# A helical minibinder against a helix-turn-helix protein

The target is a helix-turn-helix domain-containing protein, and the starting design is a helical minibinder of 91 residues. All structures here are predicted, and the changes in binding come from a computational assessment of those structures rather than from measurement.

Target sequence: MPKTLPRSTNAPATAAAAQRGPLATPAEVAAYLGVPVKTLYQWKYRGIGPSVHKVGRHLRYRWPEVDAWLDAQTSYDLTA

Starting design: NNEEELEEEEEMELGLLILEYILNILMKILKKADKKARKMGKKGAKKIRKMAIREGRKFVEEQAKKYGKKAPKAIEDAEDFLDFVEEEVDQ

Predicted starting complex, target first:
């Protein structure tokens, strides 16, 4: 097996995501965060913002990484 | 070395301004094309949007001549943005 069985059994998120698009486009992430697409590119230039991956010449995001980044942007400690 | 760190910070800030400028112009080109495309059928709309992408690439090429040595990452990121837009149009 070129891939391990545990990754294959979780593969809908990994392999299928890369081919069918649980990976998010810049347009989808911008809409989700409520910012212009150009803002994502400015953040990428600065090395801030959600983790982004270049697949060929195309930018792609993983939704869990976008949410993890968003969680880190907490401006207020509402639990205190 | 503080002098090298300061020069890198100034180059980063210049590159960000150049990228923002370029992206703003590209967005205007694309928005104008999108307004025109909404008045057309599907094939005509796609053609107008692709013409706008070509206009945008020519604009970025002109900016690369001016800023390519000072801010190469800004030029690369602007080209990546146009690749994104073209992918959206080709769907």
């Amino acid at each position: 097996m070129p891939k391990t069985l545990p990754r294959s059994t979780n593969a809908p998120a990994t392999a299928a995501a890369a081919q069918r698009g649980p990976l998010a486009t810049p347009a989808e992430v911008a809409a989700y965060l409520g910012v212009p697409v150009k803002t994502l590119y400015q953040w990428k230039y600065r090395g801030i913002g959600p983790s982004v991956h270049k697949v060929g010449r195309h930018l792609r995001y993983r939704w869990p990484e976008v949410d993890a980044w968003l969680d880190a942007q907490t401006s207020y400690d509402l639990t205190a | 070395n503080n002098e090298e760190e300061l020069e890198e910070e100034e180059e980063m800030e210049l590159g960000l301004l150049i990228l923002e400028y370029i992206l703003n112009i590209l967005m205007k080109i694309l928005k104008k094309a999108d307004k025109k495309a909404r008045k057309m059928g599907k094939k005509g709309a796609k053609k107008i949007r692709k013409m706008a992408i070509r206009e945008g690439r020519k604009f970025v090429e002109e900016q690369a001549k001016k800023y390519g040595k000072k801010a190469p990452k800004a030029i690369e990121d602007a080209e990546d943005f146009l690749d994104f837009v073209e992918e959206e149009v080709d769907q």

The binder meets the target with its first and third helices. On helix 1, Met12, Leu16 and Leu19 gather around the target's Tyr45, Leu16 also reaches Arg46, and Asn24 hydrogen-bonds to Lys38. On helix 3, Lys73 lies against the target's Tyr45, Phe81 against Tyr41, and Phe84 against Pro26, Ala27 and Val37.

Helix 3 also forms salt bridges: Glu76 and Asp80 with the target's Lys54, Asp77 with Lys44, Asp83 with Arg57, and Glu87 with Arg60. Each design below is compared with its parent, the best design up to that point.

## Leucine 23 to aspartate

Leucine 23 to aspartate, applied to this binder, yields a looser predicted binder. Leu23, on helix 1, only grazes the target's Lys38 and Tyr41, and with aspartate the complex cannot be modelled with confidence. A nearby lysine might seem to invite an acid, but a carboxylate is costly to strip of water, and this position may be too sheltered for one. Leucine stays.

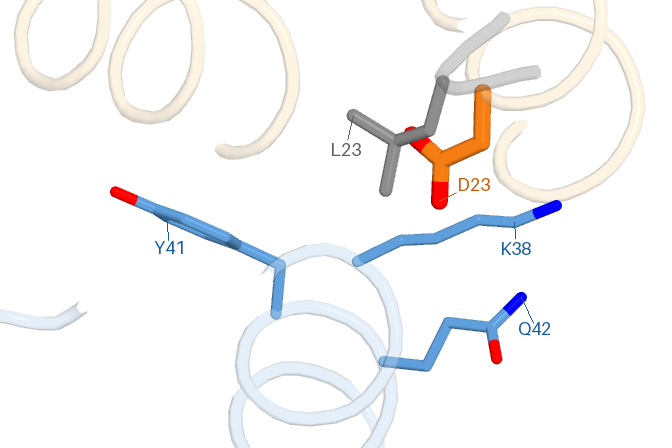
Leucine 23 to aspartate near the target's Lys38, Tyr41 and Gln42, with the old side chain in gray, the new one in orange and target residues in blue. Here and below, any dashes link polar atoms that lie close in one sampled model; a bond that most other predictions lack is treated as absent in the text.

## Lysine 73 to glutamate

As for lysine 73 to glutamate, the binder is predicted to end up binding worse. Lys73, on helix 3, rests against the target's Tyr45, while the mutant has no reliable placement. Lysine offers an aromatic ring a long hydrocarbon stem and a positive tip. Glutamate shortens the stem and reverses the charge, probably making a poorer partner, and is not retained.

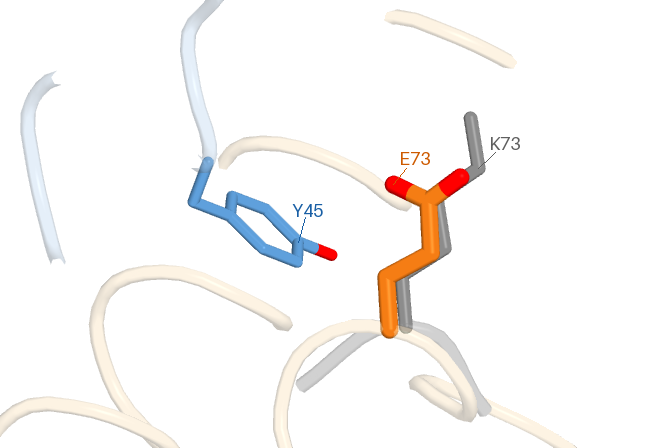
Lysine 73 to glutamate beside the target's Tyr45.

## Leucine 23 to glutamate

The modelled interface after leucine 23 to glutamate is plausibly less stable. The leucine's light contact with the target's Lys38 and Tyr41 again gives way to an uncertain pose. Since glutamate reaches farther than aspartate and also loses ground, the likely difficulty is the charge or the loss of nonpolar surface. The starting design remains the parent.

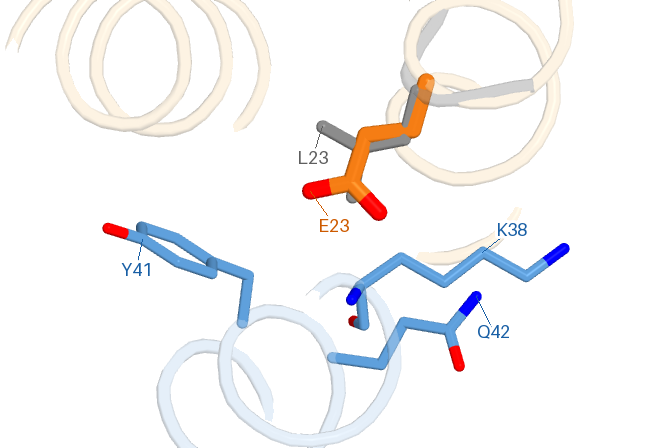
Leucine 23 to glutamate, with the variant laid onto the parent's pose near the target's Lys38, Tyr41 and Gln42.

## Glutamate 20 to threonine

Carrying glutamate 20 to threonine, the binder is greatly improved in predicted binding relative to the parent. Glu20, on helix 1, merely brushes the target's Gln42, whereas Thr20 hydrogen-bonds to it. Farther along the helix, Met27 now packs against the target's Lys38. A compact, neutral hydroxyl side chain suits a glutamine amide, and may let the helix settle more closely. This design becomes the parent.

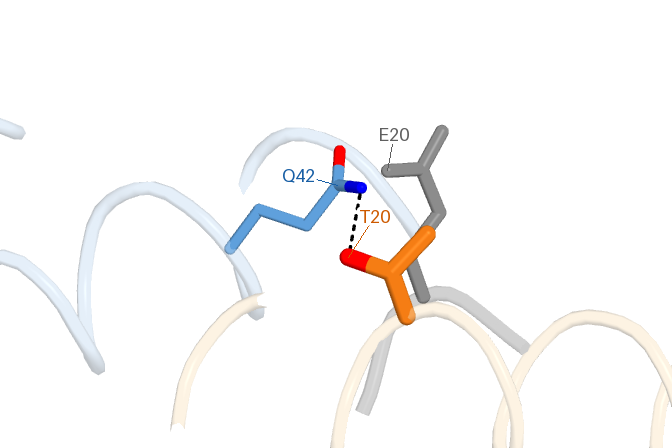
Glutamate 20 to threonine beside the target's Gln42.

## Aspartate 80 to leucine

Aspartate 80 to leucine yields a much looser binder in the prediction. Asp80, on helix 3, forms a salt bridge with Lys54 on a strand of the target, and the leucine variant has no dependable pose. Leucine is similar in shape but cannot pair with a charge, so it presumably leaves the lysine uncompensated. Aspartate is kept.

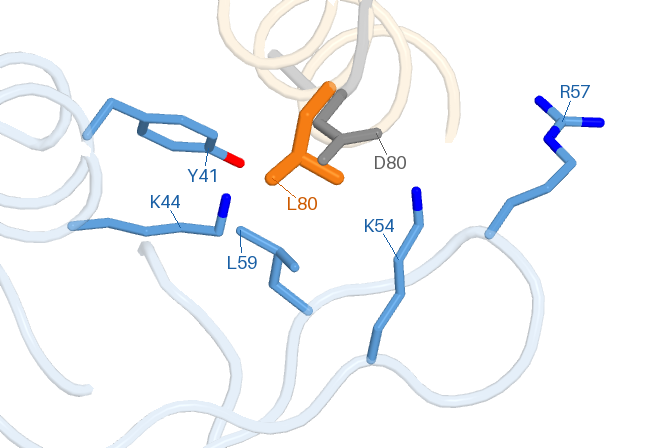
Aspartate 80 to leucine, with the variant laid onto the parent's pose among the target's Tyr41, Lys44, Lys54, Arg57 and Leu59.

## Threonine 20 to asparagine

With threonine 20 to asparagine, the binder ends up with worse computed binding. Asn20 still hydrogen-bonds to the target's Gln42 and even packs against it, but the binder's Leu23 loses its packing on Lys38. The hydrogen bond alone therefore seems insufficient to explain threonine's advantage, which may also depend on how its branched shape fits. Threonine stays.

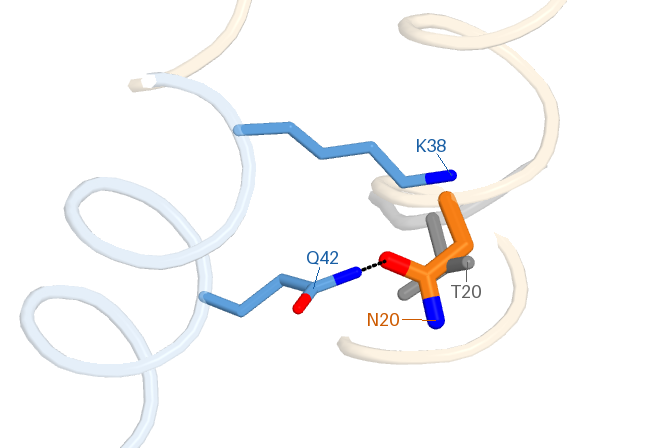
Threonine 20 to asparagine near the target's Lys38 and Gln42.

## Glutamate 88 to aspartate

The predicted interface after glutamate 88 to aspartate is plausibly far less stable. Glu88, near the end of helix 3, has only a marginal contact with the target's Ala27, and Asp88 has no persistent contact. Meanwhile, the binder's Lys73 gains a hydrogen bond to the backbone of Tyr45. These changes do not explain so large a loss, although aspartate's weaker preference for helices could contribute. The mutation is dropped.

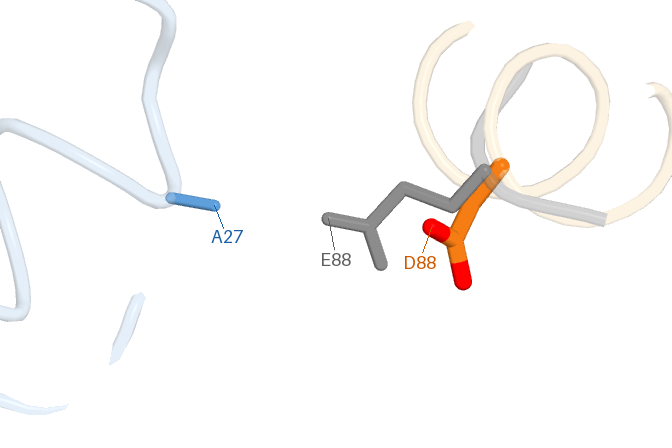
Glutamate 88 to aspartate near the target's Ala27.

## Lysine 73 to arginine

Carrying lysine 73 to arginine, the binder is expected to bind better than its parent. Lys73 lies on the target's Tyr45, close to the like charge of Lys44. Arg73 keeps the ring contact and hydrogen-bonds to the backbone of Tyr45, and the close approach to Lys44 is no longer seen. Its flat guanidinium group spreads out the charge and readily donates hydrogen bonds, which may account for the gain. Arg73 joins Thr20 in the new parent.

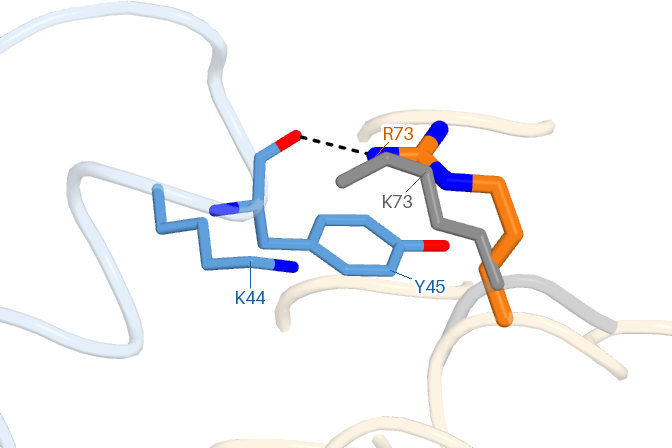
Lysine 73 to arginine beside the target's Lys44 and Tyr45.

## Glycine 15 to methionine

Applied to this parent, glycine 15 to methionine yields a far looser predicted binder. Gly15, on helix 1, is just within reach of the target's Tyr45, and with methionine no convincing complex emerges. The absence of a side chain may be what leaves room for the tyrosine, so that adding one crowds the site. Glycine is retained.

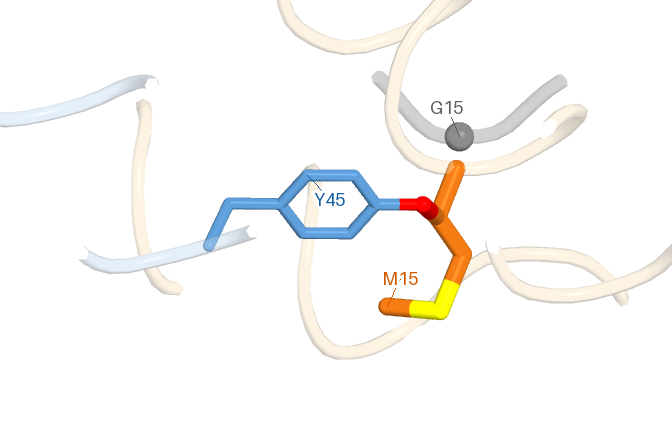
Glycine 15 to methionine beside the target's Tyr45.

## Arginine 73 to phenylalanine

As for arginine 73 to phenylalanine, the binder ends up binding much worse in the model. Arginine both packs on the target's Tyr45 and bonds to its backbone, while the phenylalanine variant cannot be placed reliably. An aromatic ring could in principle stack on tyrosine, but it offers no hydrogen-bond donor. Together with the glutamate result, this suggests a preference for a long, positive side chain. Arginine stays.

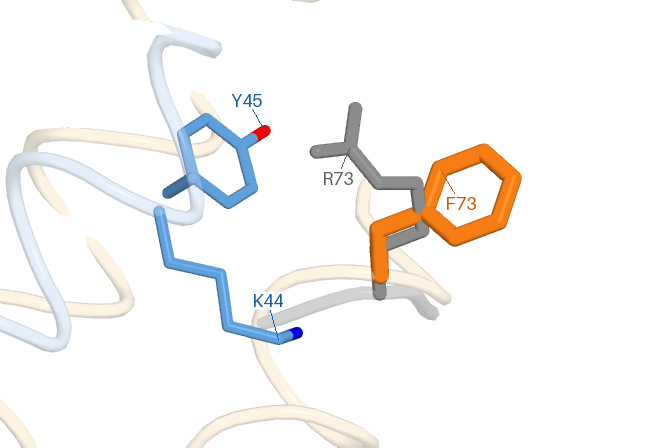
Arginine 73 to phenylalanine beside the target's Lys44 and Tyr45.

## Leucine 16 to glutamate

The computed interface after leucine 16 to glutamate is plausibly much less stable. In the parent, Leu16 packs against the target's Gln42, Tyr45 and Arg46. In the mutant the binder shifts, Glu16 only skims the target's Ala27, and Met27 leaves Lys38. Although Arg46 offers a positive charge, this patch appears to need nonpolar surface against its ring and side-chain stems. The parent stands.

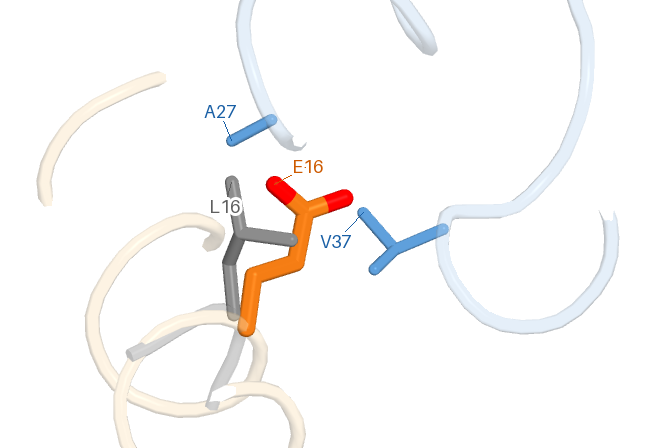
Leucine 16 to glutamate, with the old binder laid onto the new pose near the target's Ala27 and Val37.

## Leucine 16 to tryptophan

Carrying leucine 16 to tryptophan, the binder is essentially unchanged in predicted binding. Trp16 covers the same target residues, Gln42, Tyr45 and Arg46, while the binder's Met27 loses contact with Lys38. The site evidently has room for a larger hydrophobic group, but any benefit may be offset along the helix. Leucine is kept.

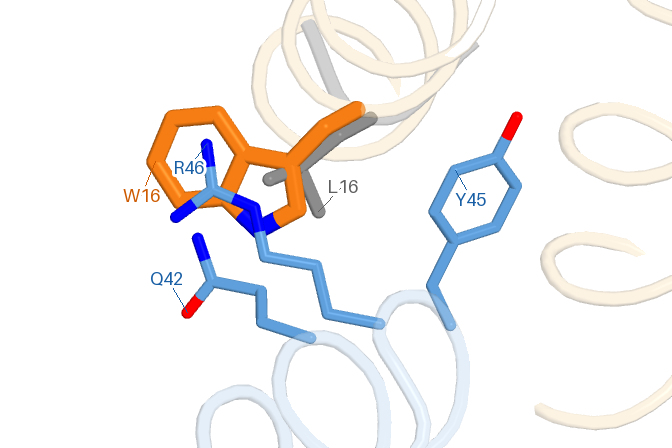
Leucine 16 to tryptophan against the target's Gln42, Tyr45 and Arg46.

## Phenylalanine 84 to glutamine

Phenylalanine 84 to glutamine yields a binder predicted to hold the target more tightly. Phe84, on helix 3, sits against the target's Pro26, Ala27 and Val37. Gln84 instead packs on His58 and Leu59 and hydrogen-bonds to the backbone of Arg57 and Leu59. On helix 1, Leu23 gains packing on the target's Tyr41.

A glutamine amide can both donate and accept hydrogen bonds, which suits exposed backbone where a loop meets a strand. That pairing seems to outweigh the lost hydrophobic contact. This design becomes the parent.

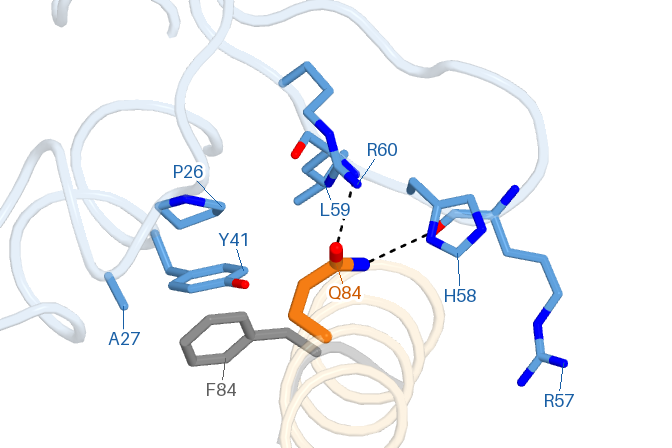
Phenylalanine 84 to glutamine among the target's Pro26, Ala27, Tyr41, Arg57, His58, Leu59 and Arg60.

## Glutamine 84 to tryptophan

With glutamine 84 to tryptophan, the binder is expected to end up binding far worse. Trp84 returns to the target's Pro26, Ala27 and Val37, giving up the backbone hydrogen bonds. The binder's Leu23 also leaves Tyr41, and the salt bridges from Asp80 to the target's Lys44 and from Glu86 to its Arg57 disappear. The bulky ring may disturb the seating of both helices. Glutamine, which outperforms either aromatic residue, stays.

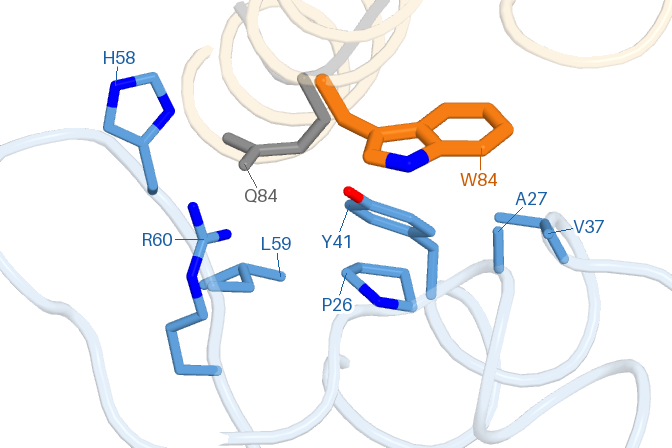
Glutamine 84 to tryptophan among the target's Pro26, Ala27, Val37, Tyr41, His58, Leu59 and Arg60.

## Leucine 19 to tyrosine

The modelled interface after leucine 19 to tyrosine is plausibly far less stable. Leu19, on helix 1, packs on the target's Tyr45, and Tyr19 reaches Tyr41 as well. The target's Tyr45 also gains a hydrogen bond from the Gly15 backbone and packing from Asp77. However, the binder's Leu23 loses Tyr41, and Gln84 loses its bond to the backbone of the target's Arg57. The larger ring seems to win local contacts at the expense of the overall fit, and is not adopted.

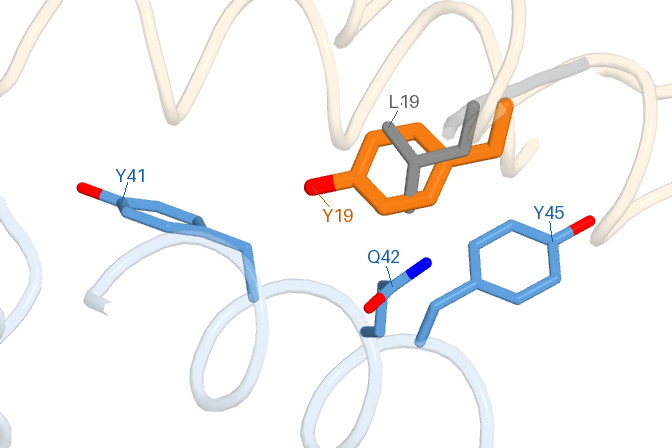
Leucine 19 to tyrosine near the target's Tyr41, Gln42 and Tyr45.

## Glutamate 87 to proline

Carrying glutamate 87 to proline, the binder is severely impaired in predicted binding. Glu87, on helix 3, packs against and hydrogen-bonds to the target's His58 and forms a salt bridge with Arg60. Pro87 keeps no lasting contact. Proline removes the carboxylate and also tends to break helices, so either effect could be responsible. Glutamate remains.

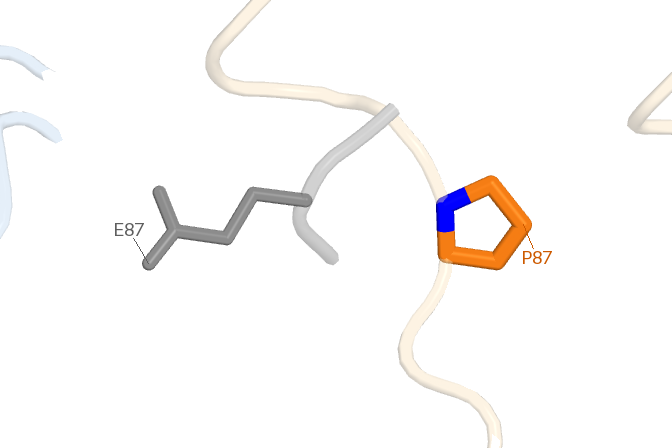
Glutamate 87 to proline, with the old binder laid onto the new pose and no target residue close enough to be drawn.

## Leucine 19 to valine

Leucine 19 to valine, applied to the same parent, yields a looser computed binder. Val19 still packs on the target's Tyr45, so the contacts give no clear reason. Valine is shorter and less favorable in a helix, and may cover the ring less well. With tyrosine also losing, leucine's intermediate size appears to fit best, and it is kept.

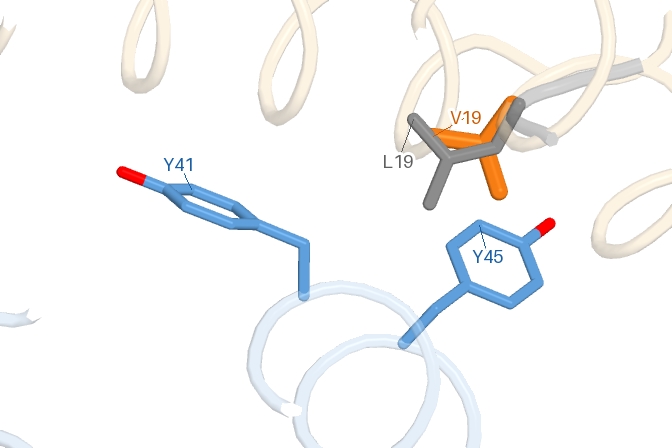
Leucine 19 to valine near the target's Tyr41 and Tyr45.

## Glutamate 11 to glutamine

As for glutamate 11 to glutamine, the binder is predicted to bind about as well as before. Glu11, on helix 1, lies at the fringe of the target's Tyr45, and Gln11 makes no consistent contact. The binder's Leu23 loses its packing on Tyr41 with little apparent cost. The charge at this peripheral position seems to matter little, and the parent is unchanged.

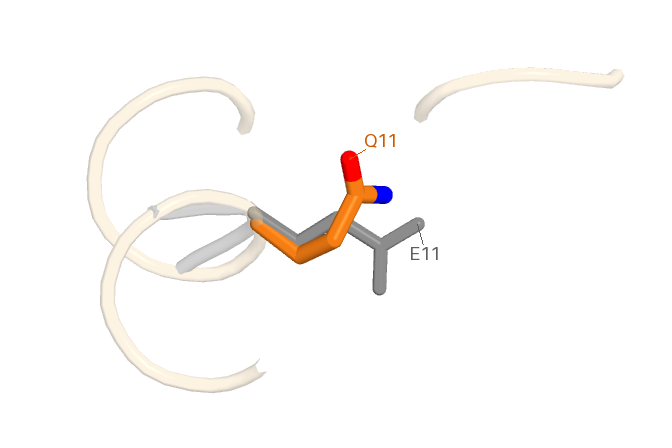
Glutamate 11 to glutamine, with no target residue close enough to be drawn.

## The final design

The best design combines glutamate 20 to threonine, lysine 73 to arginine and phenylalanine 84 to glutamine. It is predicted to bind far better than the starting design, and its interface is modelled with confidence.

Final design: NNEEELEEEEEMELGLLILTYILNILMKILKKADKKARKMGKKGAKKIRKMAIREGRKFVEEQAKKYGKKAPRAIEDAEDFLDQVEEEVDQ

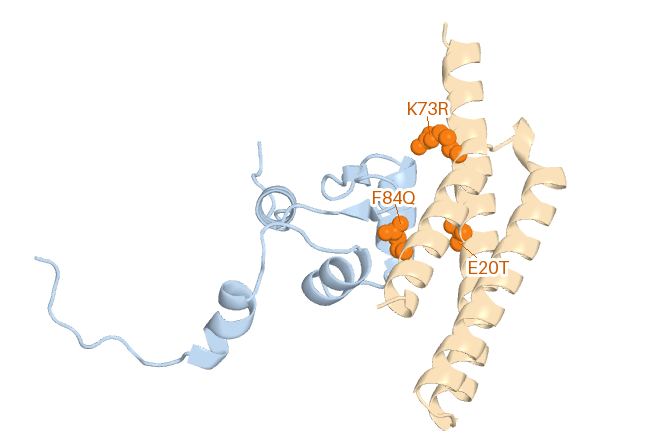
The whole final complex, with the target in pale blue, the binder in pale orange and the side chains that differ from the start as orange spheres.

## What this target wants from a binder

Around the target's Tyr45, the predictions favor a fitted nonpolar surface on helix 1: glycine at binder position 15, leucine or tryptophan at 16, and leucine at 19. From helix 3, arginine at 73 serves best, engaging both the ring and its backbone. Along the target's Lys38, Tyr41 and Gln42, they favor threonine at 20 and leucine at 23. Met12, Asn24, Met27 and Phe81 of the binder also support this face, though none is varied here.

Across the target's basic patch of Lys44, Lys54, Arg57 and Arg60, the modelled interface rests on acids at binder positions 77, 80, 83, 86 and 87. Of these, only 80 and 87 are tested, and each loses heavily when replaced. At 84, the predictions favor glutamine paired with the target's backbone over an aromatic ring. They also prefer glutamate to aspartate at 88, for reasons that remain unclear.

The changes they disfavor are acids at 16, 23 or 73, phenylalanine at 73, leucine at 80, proline at 87, and added bulk at 15, 19 or 84. A nearby lysine or arginine on the target is not in itself a reason to add an acid, and a new contact appears to help only when the rest of the interface stays well seated.